Biochemist: A glutamate sits among leucines and isoleucines on a helical face of our target, the TcdB toxin N-terminal helical domain-containing protein from Escherichia coli.

The target sequence is: MSPKDKKLIKILKDEIRTYISLPEKNSRKGIESLKNQASILEKLRADVSPVVQDNISEIISSLHSEYKSLKVEIDKKFM

The starting minibinder is: HNGLTQTFLPLPRLPPDEQTKRVHAALEKAVADFNEKGGTPKAFAEKAEKIFKDRGARILSADVTDELLAYRVLLPSGQRLLVVFIVDPKKNQ

Structural biologist: Every structure and binding change here is a computational prediction, not an observation.

Biochemist: Does P10I, in the binder's first strand, improve affinity?

Structural biologist: No, predicted affinity drops sharply. Pro10 only grazes the target's Gln37 and Ile40, yet isoleucine leaves no reliable pose. Such light contacts don't explain the loss.

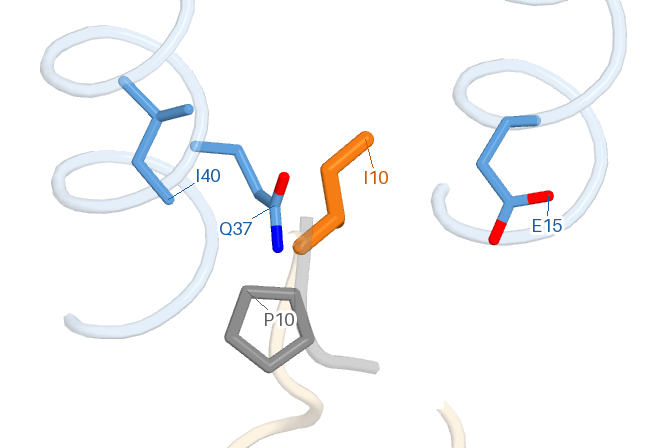
P10I overlaid on the earlier pose near target Glu15, Gln37 and Ile40, with the old side chain gray, the new orange and target residues blue. Only one of the repeated predictions is pictured each time, with dashes for its possible hydrogen bonds; the description keeps to bonds found in a majority of the models.

Biochemist: True or false: P12F binds less tightly than the starting design.

Structural biologist: False; predicted binding is roughly equal. Phenylalanine gives up proline's packing on the target's Glu24 but keeps the backbone hydrogen bond to Ser33. Binder Arg13 adds another, perhaps offsetting lost packing. Pro12 stays.

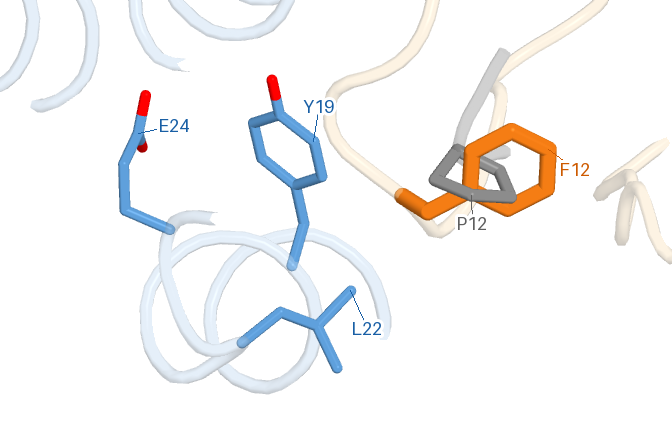
P12F with target Tyr19, Leu22 and Glu24.

Biochemist: Would L82F lose grip on the target?

Structural biologist: Yes, its modelled grip loosens. Leu82, in the fourth strand, rests against the target's Ile11 and Glu15. Phenylalanine yields no dependable pose, suggesting the ring is too bulky there.

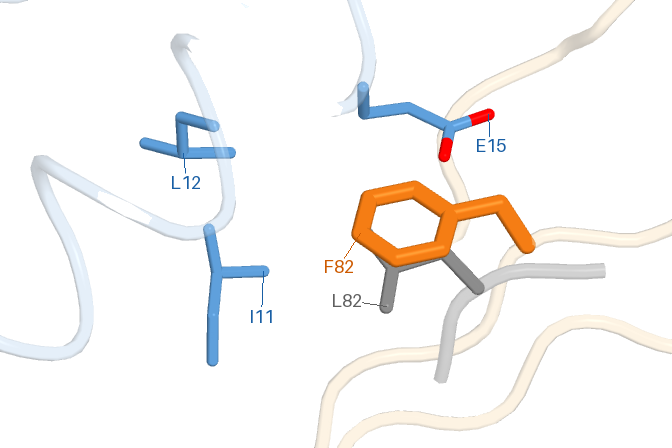
L82F with target Ile11, Leu12 and Glu15.

Biochemist: Does F8D compromise recognition?

Structural biologist: Yes, severely, in the prediction. Phe8 merely brushes the target's Ile40, but aspartate leaves the binding pose uncertain. A charge replacing a hydrophobic residue may unsettle the first strand.

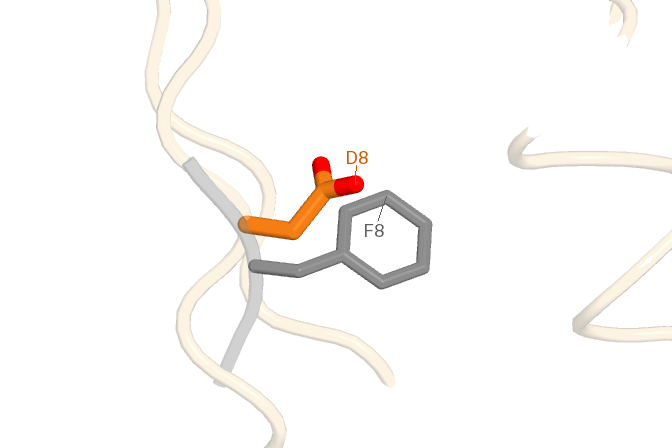
F8D overlaid on the earlier pose.

Biochemist: Imagine changing only V87I. How would affinity compare?

Structural biologist: It is predicted to be higher. Either residue, in the fourth strand, scarcely reaches the target's Lys4, so the benefit looks indirect. Binder Arg13 gains packing on the target's Tyr19 and a backbone hydrogen bond to Ser33, and binder Pro15 meets Lys29, while some neighboring contacts go. This becomes the best design so far.

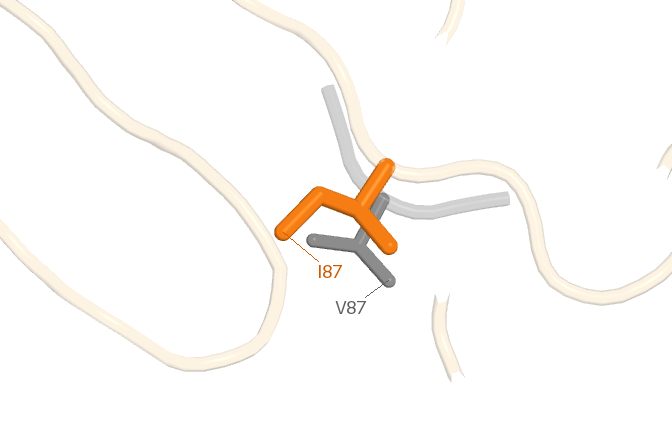
V87I in close-up.

Biochemist: Can you tell me whether L9A improves affinity?

Structural biologist: No, computed affinity drops. Leucine and alanine both just skim the target's Ile40 from the first strand, but binder Pro15 loses Lys29. The local contacts offer little explanation.

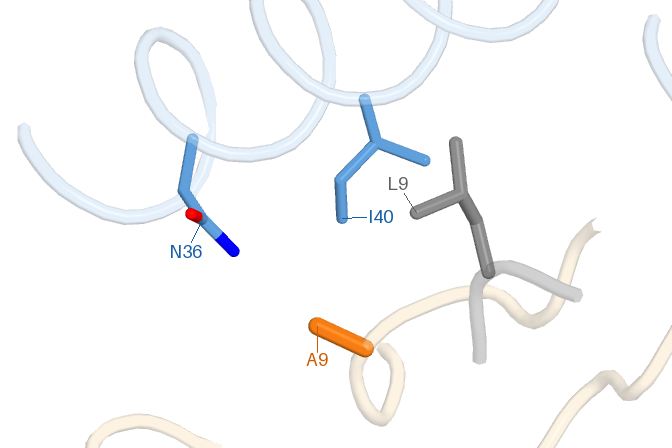
L9A near target Asn36 and Ile40, with the old binder overlaid on the new pose.

Biochemist: True or false: R72V binds less tightly than the best design so far.

Structural biologist: True, much less tightly by prediction. Arg72, in the third strand, forms a salt bridge with the target's Glu15. Valine has neither the reach nor the charge for that, and no convincing pose emerges.

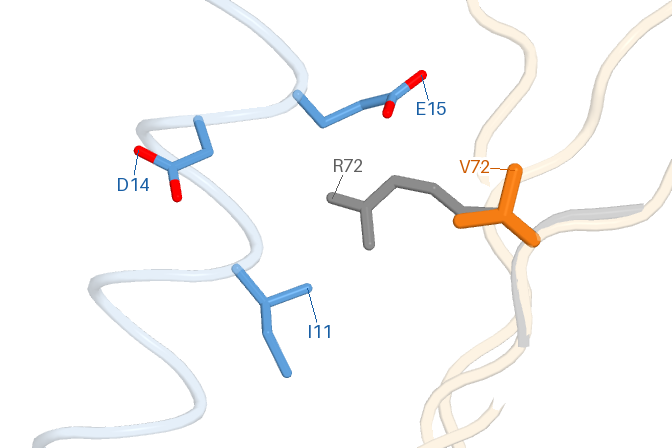
R72V overlaid on the earlier pose near target Ile11, Asp14 and Glu15.

Biochemist: Would R55Q lose grip?

Structural biologist: No, its grip is expected to tighten. Neither residue, in the binder's second helix, makes steady contact with the target, so contacts don't explain the gain. R55Q joins V87I in the best design so far.

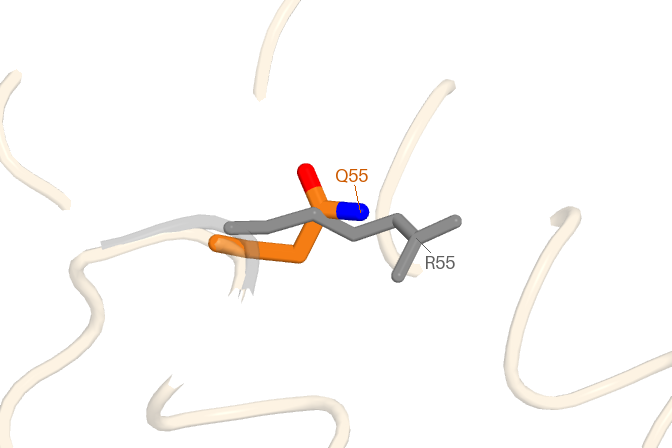
R55Q in close-up.

Biochemist: Does L81N compromise recognition?

Structural biologist: Yes, predicted recognition suffers badly. Neither side chain steadily touches the target, but the pose shifts and binder Leu11 leaves the target's Ile40. Leucine may support the fourth strand in a way polar asparagine cannot.

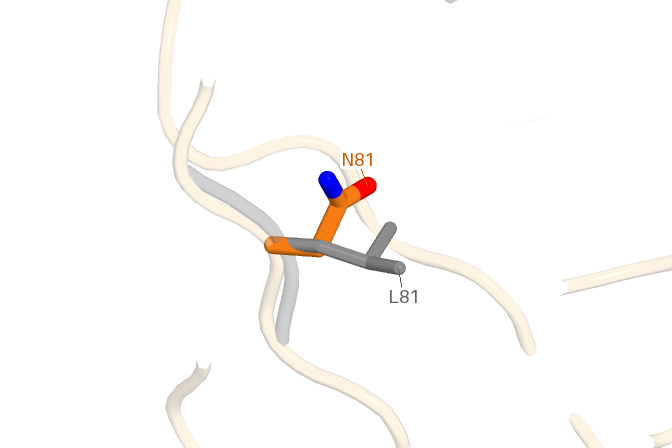
L81N, with the old binder overlaid on the new pose.

Biochemist: Suppose the only difference is I86L. How does affinity compare?

Structural biologist: It is far lower in the model. From the fourth strand, Ile86 packs against the target's Lys4 and Leu8; leucine keeps only Leu8. The two are the same size, so the branching probably matters.

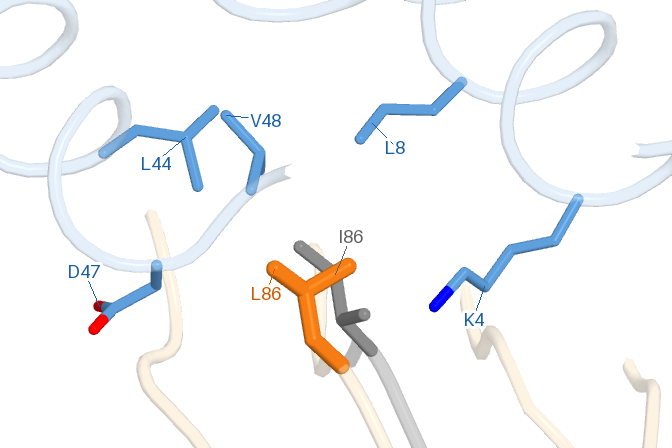
I86L with target Lys4, Leu8, Leu44, Asp47 and Val48.

Biochemist: Does L9Y improve affinity?

Structural biologist: No, predicted affinity falls. Leu9 now lies against the target's Ile40 and Leu44. Tyrosine keeps both, adds Lys43 and hydrogen bonds to Asp47, but binder Ile86 loses the target's Lys4 and Leu8. That loss may outweigh the additions.

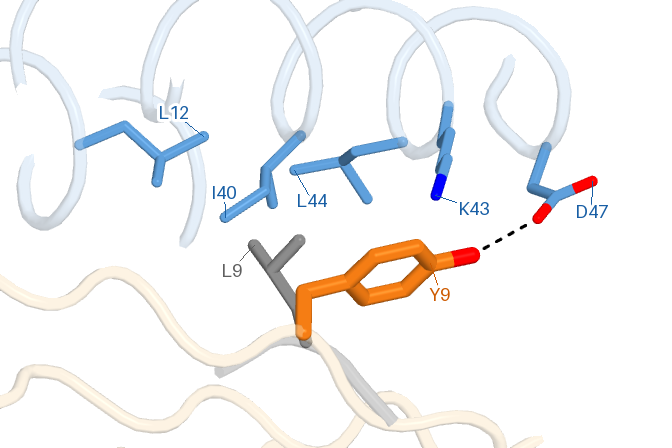
L9Y with target Leu12, Ile40, Lys43, Leu44 and Asp47.

Biochemist: True or false: P12E binds less tightly.

Structural biologist: True, as modelled. Pro12's backbone now hydrogen bonds to the target's Gln37. Glutamate loses that bond and only grazes Tyr19, Leu22 and Ser33. Binder Leu11 also leaves Gln37 and Ile40, which new contacts earlier in the strand apparently cannot repay.

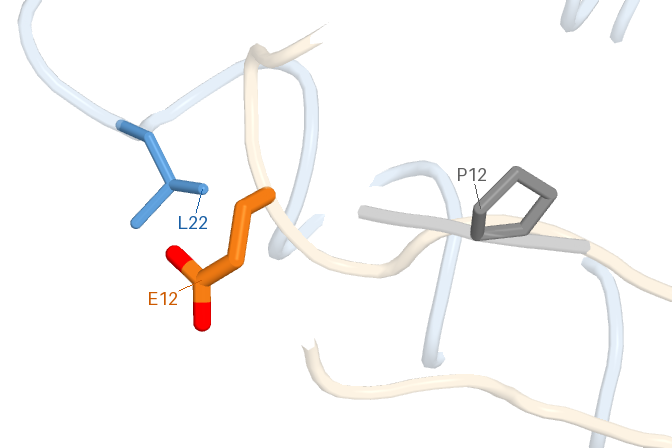
P12E near target Leu22, with the old binder overlaid on the new pose.

Biochemist: Would R72F lose grip?

Structural biologist: Yes, its predicted grip loosens greatly, with no trustworthy pose. Arg72 here pairs with the target's Glu15 and hydrogen bonds to the backbone of Ile11. Phenylalanine can do neither, so bulk seems no replacement for arginine's charged tip.

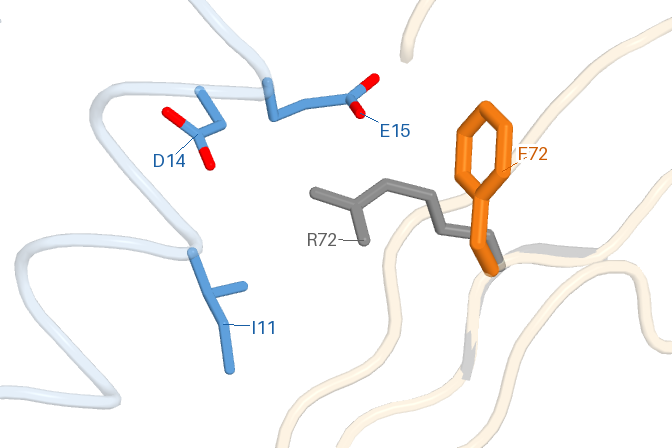
R72F overlaid on the earlier pose near target Ile11, Asp14 and Glu15.

Biochemist: With V87I and R55Q in place, does L82F compromise recognition?

Structural biologist: Yes, and the predicted loss is large this round. Leu82 still nestles against the target's Ile11 and Glu15, and phenylalanine again gives no settled pose, consistent with limited room.

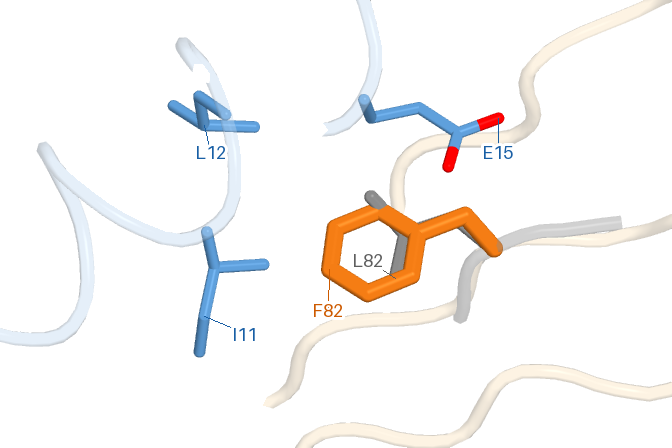
L82F overlaid on the earlier pose near target Ile11, Leu12 and Glu15.

Biochemist: Imagine L11N/P15N/I86Y together. How would affinity compare?

Structural biologist: Computed affinity is far lower. Asn11 loses leucine's packing on the target's Gln37 and Ile40, and Asn15, in the loop, trades Lys29 and Glu32 for a brush with Asn36. Tyr86 keeps Lys4 and Leu8, adding Val48 and a hydrogen bond to Asp5. Binder Arg13 loses a salt bridge to Glu15. No single substitution can be blamed.

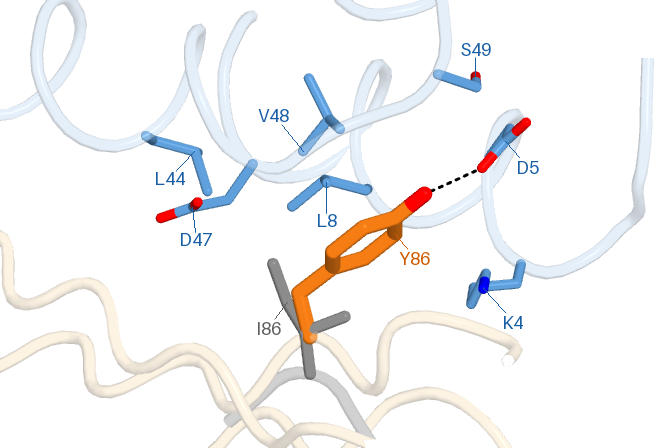
I86Y with target Lys4, Asp5, Leu8, Leu44, Asp47, Val48 and Ser49.

Biochemist: Does P12T improve affinity?

Structural biologist: No, it is predicted to drop. The pose shifts, the backbone bond to the target's Gln37 goes, and threonine hardly reaches Tyr19. Binder Leu11 again leaves Gln37 and Ile40. Proline may help position this stretch, though phenylalanine was tolerated in the starting design.

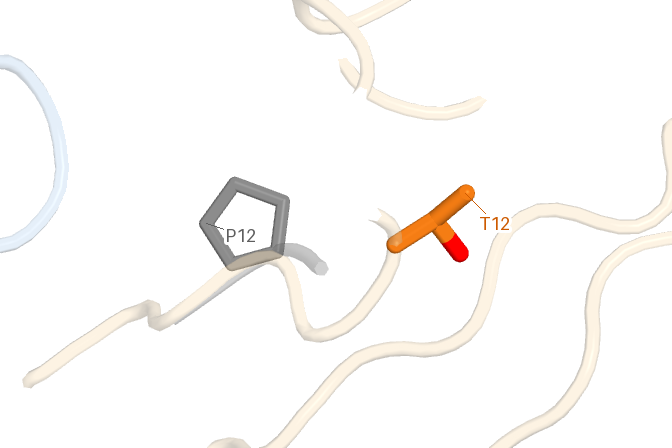
P12T, with the old binder overlaid on the new pose.

Biochemist: True or false: N2S/T7I/L9F binds less tightly.

Structural biologist: True; predicted binding is much weaker. Loop position 2 has no steady contact either way. Position 7 moves from the target's Asp47 to Leu44, and Phe9 leaves Leu44 to sit among Leu12, Gln37, Ile40 and Leu41. The pose shifts, costing binder Pro12 its hydrogen bond and Arg13 its salt bridge. The substitutions' separate effects are unknown.

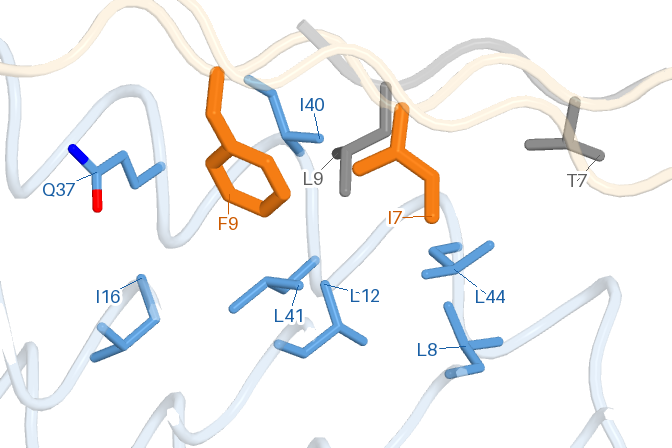
L9F and T7I near target Leu8, Leu12, Ile16, Gln37, Ile40, Leu41 and Leu44, with the old binder overlaid on the new pose.

Biochemist: Would L14V lose grip?

Structural biologist: Yes, the modelled grip loosens greatly. Leu14, in the loop, leans on the target's Lys29, whereas valine just brushes Ser33. Binder Leu9 and Leu11 lose their packing on Leu44, Gln37 and Ile40, so the shorter side chain may let the adjoining strand slip.

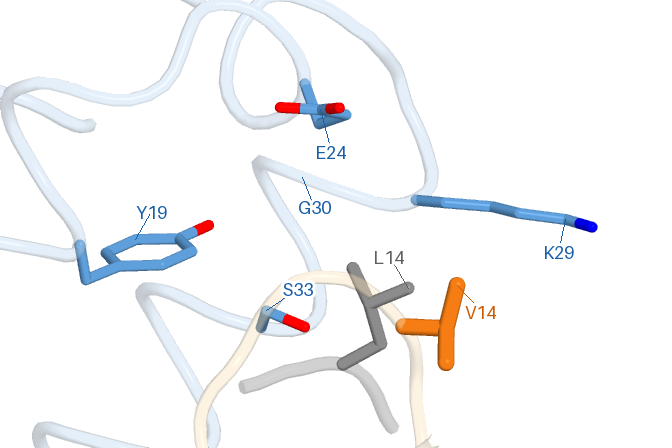
L14V with target Tyr19, Glu24, Lys29, Gly30 and Ser33.

Biochemist: Does F8L/P10V/E67D compromise recognition?

Structural biologist: No, predicted recognition improves, and all three are kept. Position 8 still has no steady contact, Val10 grazes the target's Ile40 as proline did, and Asp67, in a loop, keeps glutamate's packing on Lys4. Binder Arg13 gains Leu22 and Ile87 gains a backbone hydrogen bond to Lys4, while Leu9 loses Ile40. No one substitution can take the credit. Since valine is accepted here, P10I's result cannot simply mean that proline is essential.

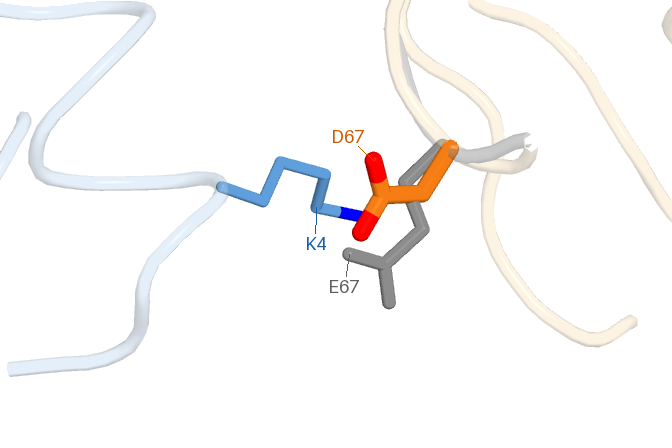
E67D with target Lys4.

Biochemist: Which design is best overall?

Structural biologist: The one carrying F8L/P10V/R55Q/E67D/V87I, with a confidently modelled interface and far better predicted binding than the start.

Its sequence is: HNGLTQTLLVLPRLPPDEQTKRVHAALEKAVADFNEKGGTPKAFAEKAEKIFKDQGARILSADVTDDLLAYRVLLPSGQRLLVVFIIDPKKNQ

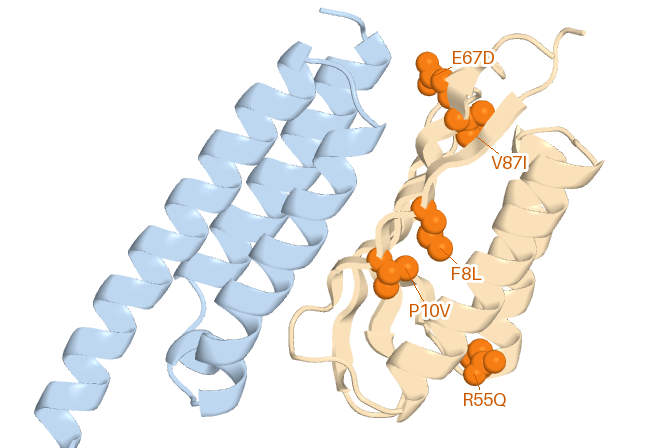
The final complex, with the target pale blue, the binder pale orange and side chains that differ from the start as orange spheres.

Biochemist: So what does this target want from a binder?

Structural biologist: The predictions favor arginine against the target's Glu15, supplied by binder Arg72 and Arg13. Aliphatic side chains cover the helices: binder Leu82 on Ile11, Ile86 on Lys4 and Leu8, Leu68 on Lys7 and Leu8, Leu9 on Leu44, and Leu11 on Gln37 and Ile40. Binder Asp67 and Asp88 offer negative charge near the target's Lys4, and Pro12, Leu14 and Pro15 appear to position the loop along the other end of the site.

The predictions argue against uncharged replacements at binder position 72, rings at 9 or 82, leucine at 86, shorter side chains at 9 or 14, and polar residues at 8, 12 or 81. The gains come from modest changes at positions with little or unchanged direct contact, while extra contacts that displace existing ones fare poorly.